# A helical minibinder against a Pontibacillus competence protein

A tryptophan, set in a greasy helical stretch near the end of the chain, marked the binding site on this competence protein from Pontibacillus marinus. Its partner was a 64-residue minibinder that presented two helices.

Target sequence, possibly a single domain: MNMTQTNYQLSHTTMAILPVSDEVYRAKILDSEQGEIYVKEKPLTIIENGCLEGGATYTGRRQAMVKQLGFNQKSPIPILPHLNLFAFPTVSPSQFSCIWIFPKHIKSKKAHGKHVQVAFYNNEKLMLPISTYTLIRQVNRTSHCMTRFSPWVDDILVRM

Starting binder: MSESEEEEKFKEFARKHLSVLDKLKRIAENKLSKGDLSEDEKKELERLIEIIEQAMSMGEAFLQ

Here is the predicted structure of the unmutated complex.
Amino acid sequence: MNMTQTNYQLSHTTMAILPVSDEVYRAKILDSEQGEIYVKEKPLTIIENGCLEGGATYTGRRQAMVKQLGFNQKSPIPILPHLNLFAFPTVSPSQFSCIWIFPKHIKSKKAHGKHVQVAFYNNEKLMLPISTYTLIRQVNRTSHCMTRFSPWVDDILVRM
Amino acid sequence: MSESEEEEKFKEFARKHLSVLDKLKRIAENKLSKGDLSEDEKKELERLIEIIEQAMSMGEAFLQ
């Protein structure tokens, strides 16, 4: 029995968004509380809607990454930074095979040939079609994104 | 720039980032320890420290 949801909203339990080749569904959400959820929106559409909920377009968020951090390709995105929601794409978001990963949920990684398997804190595992080096780079870039675009930097510095 | 040189440059970038996070964490911890905060402010600052620690863990774990 497949879990399905209309208008899935990104939340702190969203771990990954995978593309699906199906007549009806276009994405599969790995959610730490709800499990696997099939949705009709494409992965990029889900990300775009999340950015709009956070007060900016996806394109605006992406352009900020280029200008502020120099992330020209496959940039992590501050989707809902006030809710600590940051994700990176495994390949170009324009490619069907693109997976979006919320790296705060990654507990560990294990190399598997030229690819890498991640384990999330809920013990779910996901094989990613990227190298361990690429995963390391993307998680690091996401950490920089979190620091640059989180509201807590201003809170800490201003209250001093 | 070779792949090895890009990796070392990225690691240096990451080390500088961790230094910034450590300073921010210490500032936040000092504010928390002074005891001048409302209960709401205290909770928010504790949440921010957790977020800083998460960002540090993501950067630190992947420097190998």
């Amino acid at each position: 029995m497949n879990m399905t949801q209309t208008n899935y909203q990104l939340s702190h339990t969203t771990m990954a968004i995978l593309p699906v080749s199906d007549e009806v569904y276009r994405a599969k959400i790995l959610d730490s509380e709800q499990g696997e959820i099939y949705v009709k929106e494409k992965p990029l559409t889900i990300i775009e809607n999340g950015c709009l909920e956070g007060g900016a377009t996806y394109t605006g968020r992406r352009q900020a990454m280029v200008k502020q951090l120099g992330f020209n390709q496959k940039s992590p995105i501050p989707i809902l930074p006030h809710l600590n929601l940051f994700a990176f794409p495994t390949v170009s978001p324009s490619q069907f095979s693109c997976i979006w990963i919320f790296p705060k949920h990654i507990k560990s990684k294990k190399a598997h040939g030229k690819h890498v398997q991640v384990a999330f804190y809920n013990n779910e595992k996901l094989m990613l079609p990227i190298s361990t080096y690429t995963l390391i780079r993307q998680v690091n870039r996401t950490s920089h994104c979190m620091t640059r675009f989180s509201p807590w930097v201003d809170d800490i510095l201003v209250r001093m | 720039m070779s792949e090895s040189e890009e990796e070392e440059k990225f690691k240096e970038f990451a080390r500088k980032h961790l230094s910034v996070l450590d300073k921010l964490k210490r500032i936040a911890e000092n504010k928390l320890s002074k005891g001048d905060l409302s209960e709401d402010e205290k909770k928010e600052l504790e949440r921010l420290i957790e977020i800083i620690e998460q960002a540090m863990s993501m950067g630190e774990a992947f420097l190998q």

All structures and binding effects described here were computed, and none should be taken as an experimental finding.

Initially, the binder's first helix ran from the target's Tyr133 past His144 to Met160. The second laid Ile51 against the target's Trp152, with Met58 and Phe62 near the target's Val139. Each mutant was made from, and compared with, the best design up to that point, called the template.

## The inner faces of the helices

Placed in the template, A28F was predicted to be strongly unfavorable to binding. The binder's Ala28, in the first helix, had no stable contact with the target, and with phenylalanine the complex could not be modelled reliably. Perhaps there was no room for a ring.

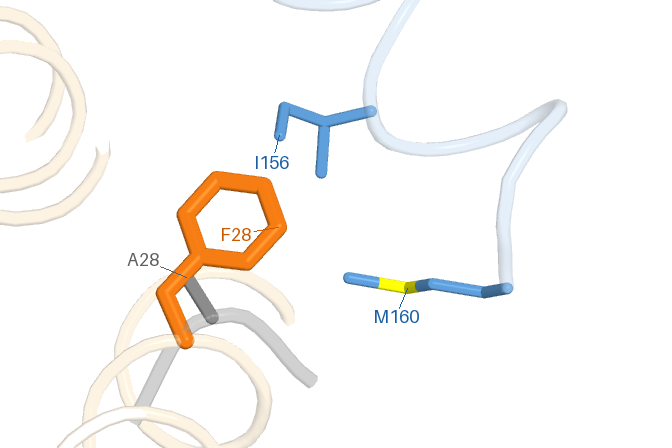
Close-up of A28F beside the target's Ile156 and Met160, with the old side chain in gray, the new one in orange and target residues in blue. Each close-up shows one of several predicted models, with close polar atoms joined by dashes; the text counts only contacts that most of the models share.

The H17E/F62L form was predicted to grip the target more tightly, and it became the template. The binder's His17 had hydrogen-bonded to the target's Ser143 and rested against His144 and Thr147, whereas Glu17 hydrogen-bonded to His144. In the second helix, Leu62 kept the phenylalanine's hydrophobic contacts with the target's Ile136 and Val139, and traded packing against Lys109 for a backbone hydrogen bond. Because the swaps came together, neither could be credited alone.

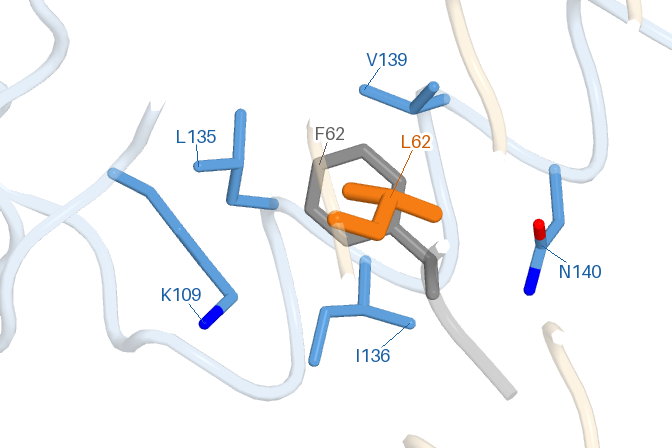
F62L with the target's Lys109, Leu135, Ile136, Val139 and Asn140.

The binder bearing Q54Y was expected to engage the target far less tightly than the template. Gln54, in the binder's second helix, had lain against the target's Lys104 and Met146. Tyrosine left no dependable binding geometry, possibly because a rigid ring could not follow the path of a slender, flexible glutamine.

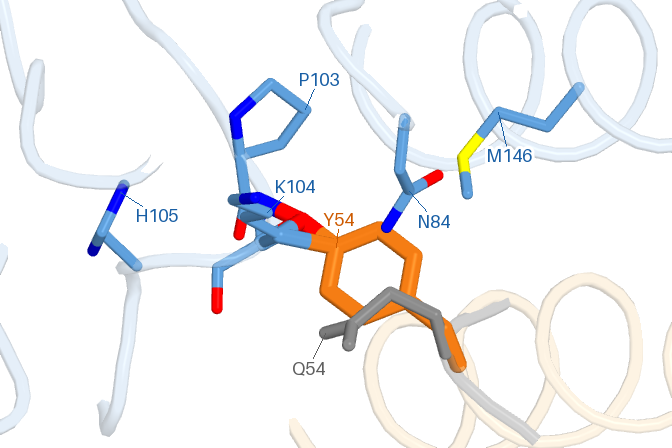
Q54Y with the target's Asn84, Pro103, Lys104, His105 and Met146.

## The target's strand and the opposite end of the site

When it came to A61P, predicted binding got much worse. The binder's Ala61 had touched the target's Ile106 and Lys107, where a loop entered a strand, but the proline mutant found no convincing placement. Proline lacks the amide hydrogen used in helical hydrogen bonding and may have distorted the end of the second helix.

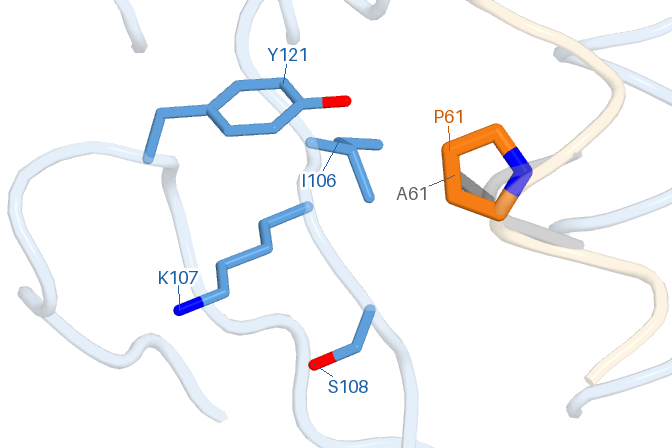
A61P with the target's Ile106, Lys107, Ser108 and Tyr121.

The A61Q mutant was expected to show much weaker binding than the template. Again, no trustworthy complex replaced the one in which alanine met the target's Ile106 and Lys107. Glutamine is comfortable in helices, so its length or its polar tip was the likelier difficulty.

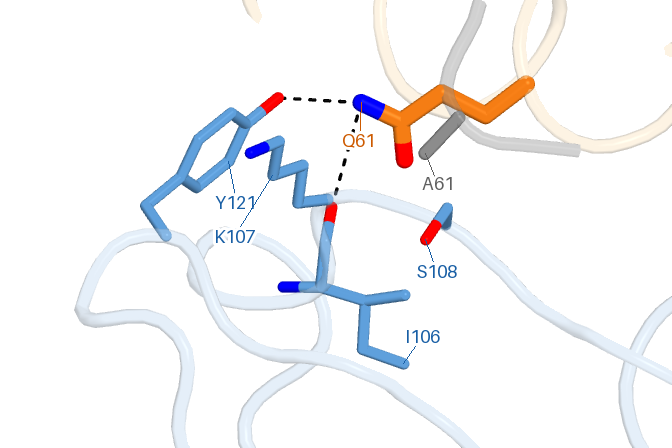
A61Q with the target's Ile106, Lys107, Ser108 and Tyr121.

For A28R, the computed binding outlook was strongly negative. Arginine, like phenylalanine, left the binder's position on the target uncertain, although the alanine it replaced had no lasting contact to lose. Similar results from such different large side chains suggested that this position needed to stay small.

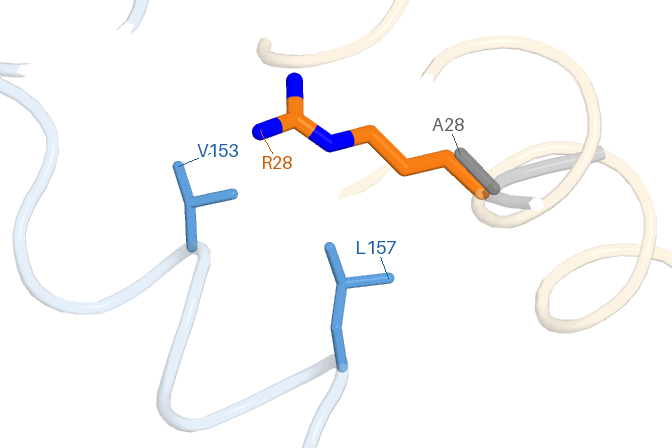
A28R with the target's Val153 and Leu157.

In the model, A61L appeared strongly favorable to binding, and the mutant became the template. Where alanine had touched the target's Ile106 and Lys107, leucine packed against Ile106, Ser108, Lys109 and Val139. It probably filled a hydrophobic space between strand and helix that the polar glutamine had not suited. The whole binder also shifted: its Glu3 and Glu6 reached the target's Tyr133, Glu6 with a hydrogen bond, while its Glu17 let go of His144. Some of the gain may have come from this repositioning.

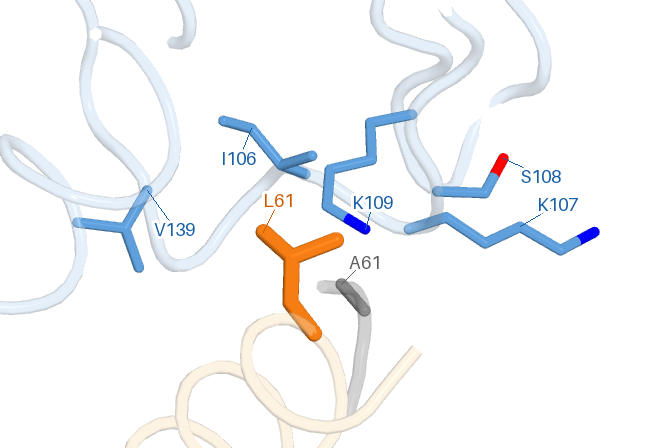
A61L with the target's Ile106, Lys107, Ser108, Lys109 and Val139.

## The target helix from Tyr133 to Thr147

The A55H form was computed to grip the target more tightly and was carried forward as the template. Ala55, in the binder's second helix, had only grazed the target's Met146. Histidine packed against Met146 and Thr147 and hydrogen-bonded to Ser143, while the binder's Glu17 gained a hydrogen bond to Thr147. A flat ring with polar nitrogens plausibly suited this mixture of greasy surface and hydroxyl groups.

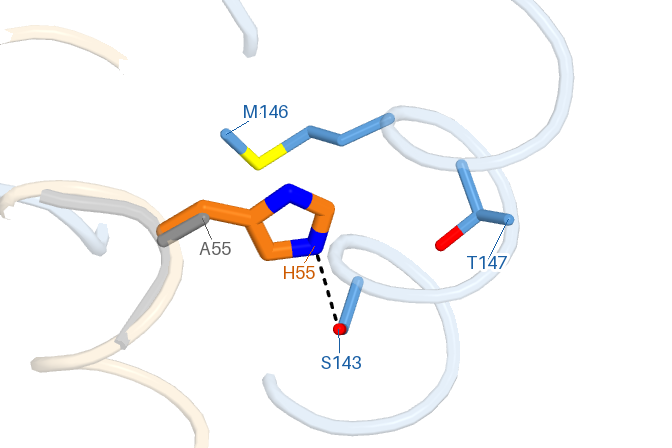
A55H with the target's Ser143, Met146 and Thr147.

The binder bearing E6L was predicted to engage the target less tightly than the template. Glu6, early in the binder's first helix, had both packed against and hydrogen-bonded to the target's Tyr133. Leucine kept only the packing, and the neighboring Glu7 lost touch with that ring. New hydrogen bonds elsewhere apparently did not compensate.

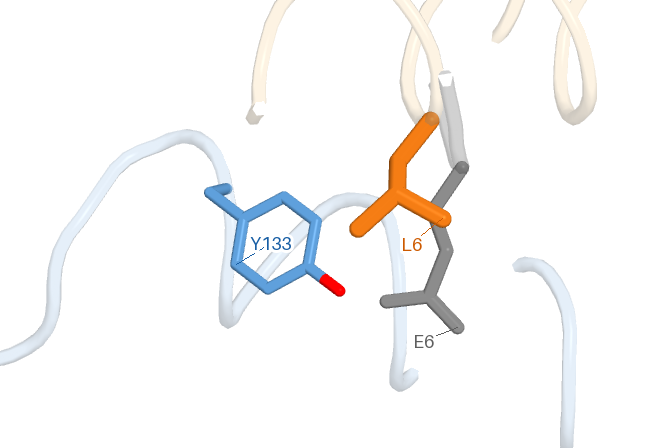
E6L with the target's Tyr133.

## The Trp152 patch and the flanks

With L48Y, predicted binding stayed about where it was, so the template was retained. The binder's Leu48 had nestled among the target's Trp152, Val153, Ile156 and Leu157. Tyrosine kept Trp152 and Ile156, reached Met160 and hydrogen-bonded to Asp155, but gave up Val153 and Leu157. The binder's His55 also lost its bond to the target's Ser143. Gains and losses seemed to cancel.

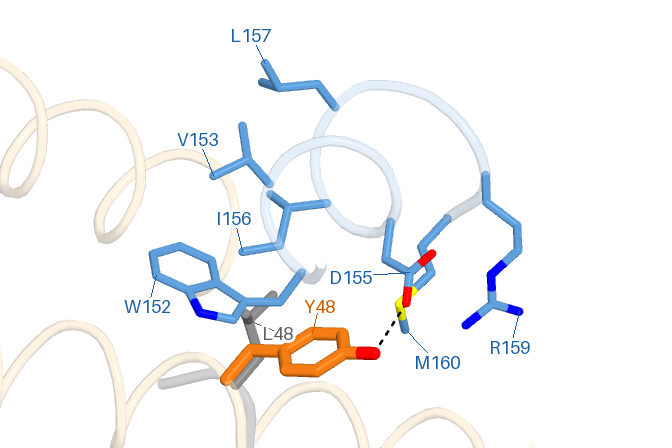
L48Y with the target's Trp152, Val153, Asp155, Ile156, Leu157, Arg159 and Met160.

The I27T mutant was expected to bind on par with the template. Neither isoleucine nor threonine at this position in the binder's first helix made persistent contact with the target. Unlike the swaps at neighboring position 28, this one added no bulk, which may explain why it was tolerated.

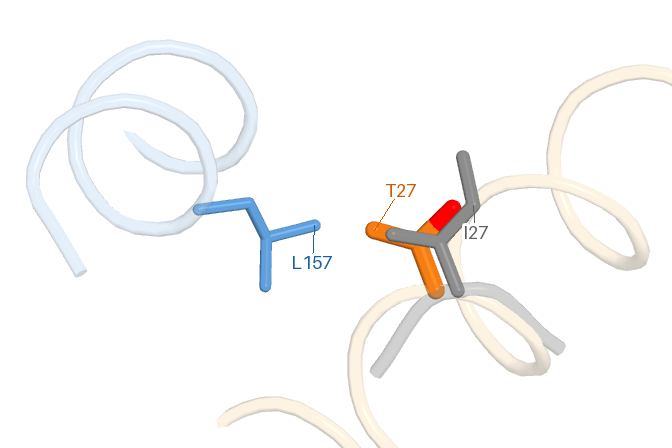
I27T with the target's Leu157.

The modelled binding outlook for L45F was neutral. Leu45, in the binder's second helix, had packed against the target's Met160, while phenylalanine merely brushed Arg159. The contact with the target's last residue therefore seemed dispensable.

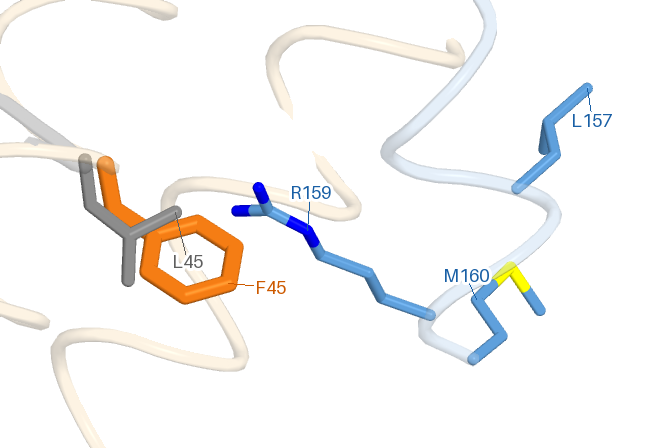
L45F with the target's Leu157, Arg159 and Met160.

Introduced into the template, E17Q seemed inconsequential for predicted binding. Glutamine preserved the glutamate's hydrogen bond to the target's Thr147, suggesting that the negative charge was unnecessary.

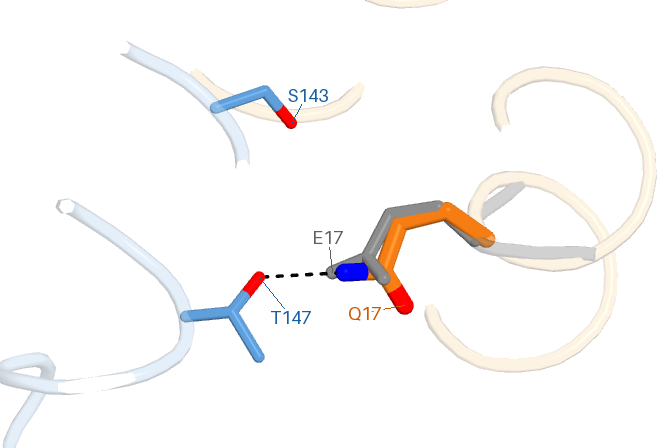
E17Q with the target's Ser143 and Thr147.

## The hydrophobic center and the ends of the interface

The K31L/L61W form was predicted to grip the target far less tightly. The binder's Lys31 had hydrogen-bonded to the backbone of the target's Leu157 and Met160, which a leucine side chain could not do; Leu31 lay against Arg159 instead. Trp61 kept the target's Ile106, Lys109 and Val139 and exchanged Ser108 for Leu135, while the binder's Met58 lost Val139. The lost hydrogen bonds, an oversized ring or both could have been responsible.

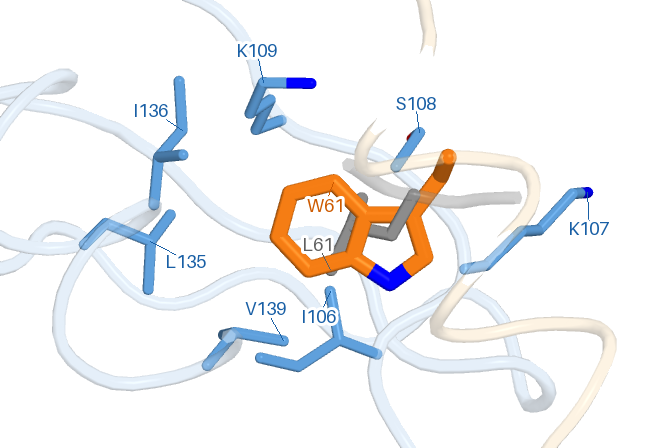
L61W with the target's Ile106, Lys107, Ser108, Lys109, Leu135, Ile136 and Val139.

The binder bearing M58N was computed to engage the target less tightly than the template. Met58, in the binder's second helix, had reached into a pocket lined by the target's Pro103, Lys104, Val139, Thr142, Ser143 and Met146. The shorter asparagine packed only against Pro103 and Val139. It gained a hydrogen bond to Ser143, but the binder's His55 lost its own. Filling the pocket appeared to matter more than placing a polar group in it.

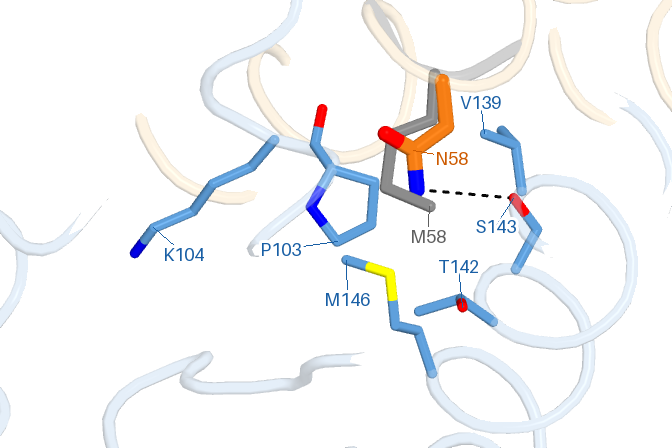
M58N with the target's Pro103, Lys104, Val139, Thr142, Ser143 and Met146.

As for E3Q, modelled binding was essentially unchanged. Near the start of the binder's first helix, glutamine leaned on the target's Tyr133 just as glutamate had, so the contact seemed independent of charge.

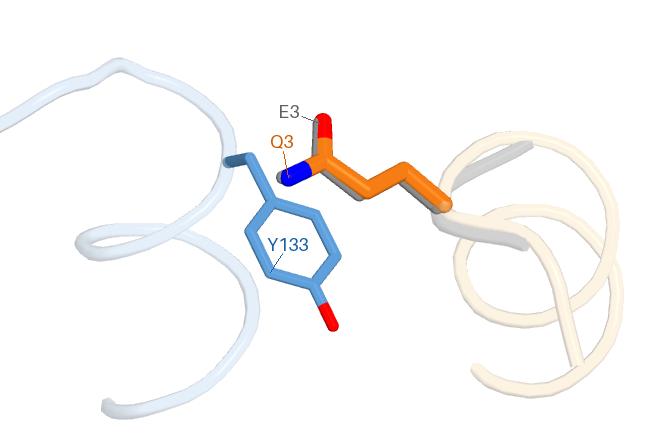
E3Q with the target's Tyr133.

The Q64M mutant was predicted to bind about as well as the template. Gln64, the binder's terminal loop residue, had hydrogen-bonded to the backbone of the target's Lys107 and packed against Ser108. Methionine kept only the packing. A hydrogen bond at a presumably mobile chain end may have been worth little.

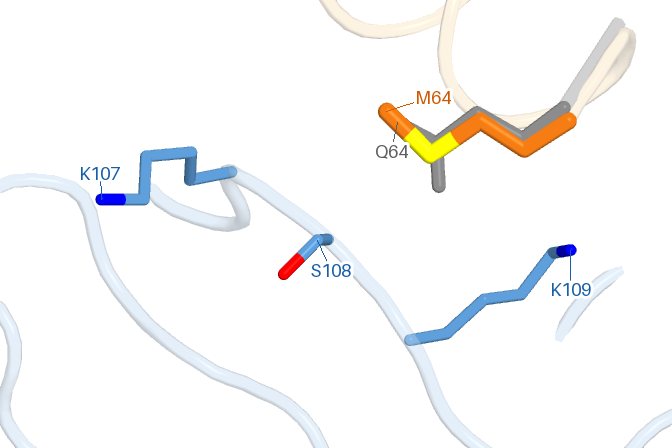
Q64M with the target's Lys107, Ser108 and Lys109.

For E6Y, the predicted binding outlook was negative. The binder's new tyrosine packed against the target's Tyr133 without reproducing the glutamate's hydrogen bond, and the binder's Glu7 again lost contact with the ring. The parallel with E6L suggested that packing alone was a poor substitute for the carboxylate.

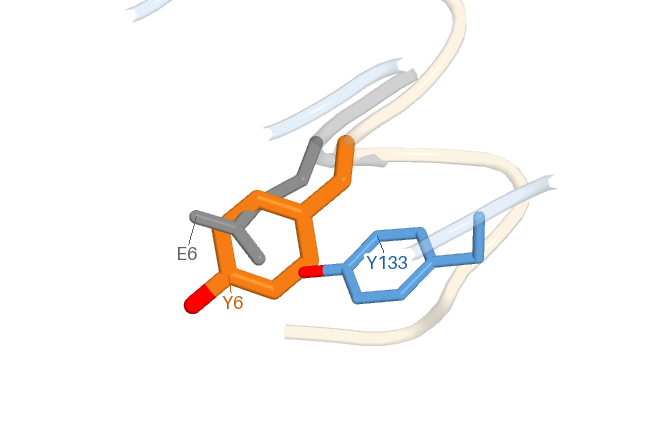
E6Y with the target's Tyr133.

In the template, E44R/L45G appeared to make little difference to predicted binding. The binder's Glu44 had formed a salt bridge with the target's Arg159, and Arg44 put a like charge there instead. Gly45 scarcely reached the target's Met160, against which leucine had packed. The contacts did not explain this tolerance, although solvent at the rim may have screened the charges.

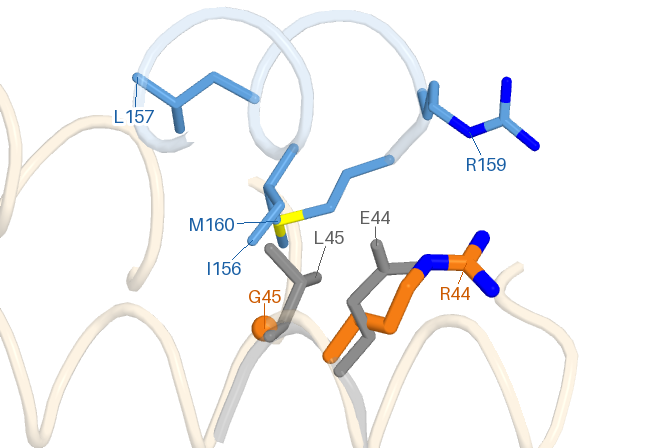
E44R/L45G with the target's Ile156, Leu157, Arg159 and Met160.

## The assembled interface

The best design overall carried H17E/A55H/A61L/F62L. It was predicted to bind far better than the starting binder, and its interface was modelled with confidence.

Final binder: MSESEEEEKFKEFARKELSVLDKLKRIAENKLSKGDLSEDEKKELERLIEIIEQHMSMGELLLQ

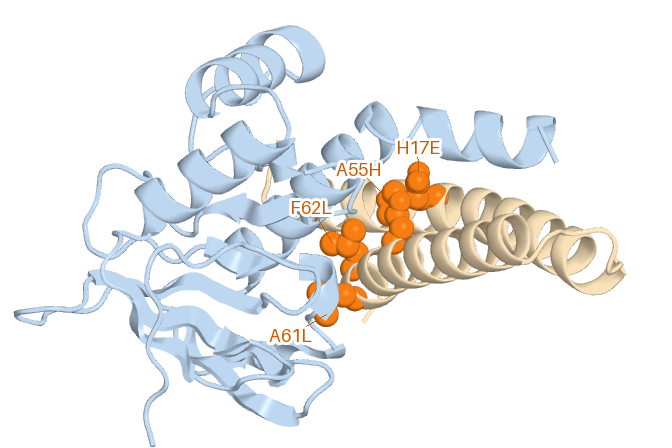
The whole final complex, with the target in pale blue, the binder in pale orange and the side chains that differ from the start as orange spheres.

The predictions favored a hydrophobic anchor late in the binder's second helix: a long nonpolar Met58 in the target's pocket around Pro103, Val139 and Met146, and a medium-sized Leu61 between the target's Ile106 and Val139. Beside them, the binder's Leu62 covered the target's Ile136, though its individual contribution was never isolated. Farther along, the target's Trp152 patch accepted either leucine or tyrosine at binder position 48.

Polar groups were favored where they met particular partners. Histidine at binder position 55 suited the target's Ser143, Met146 and Thr147, and glutamate at position 6 suited the target's Tyr133. At binder position 17, glutamate and glutamine served the target's Thr147 about equally well. Binder positions 3, 27, 44, 45 and 64 tolerated the swaps tried.

The predictions argued against large side chains at binder position 28, tyrosine in place of Gln54, asparagine at 58, proline or glutamine at 61, and leucine or tyrosine at 6. They also disfavored replacing Lys31 with leucine while enlarging Leu61 to tryptophan. Overall, they favored close-fitting nonpolar side chains in the target's pockets, flanked by hydrogen-bonding partners for its hydroxyl groups.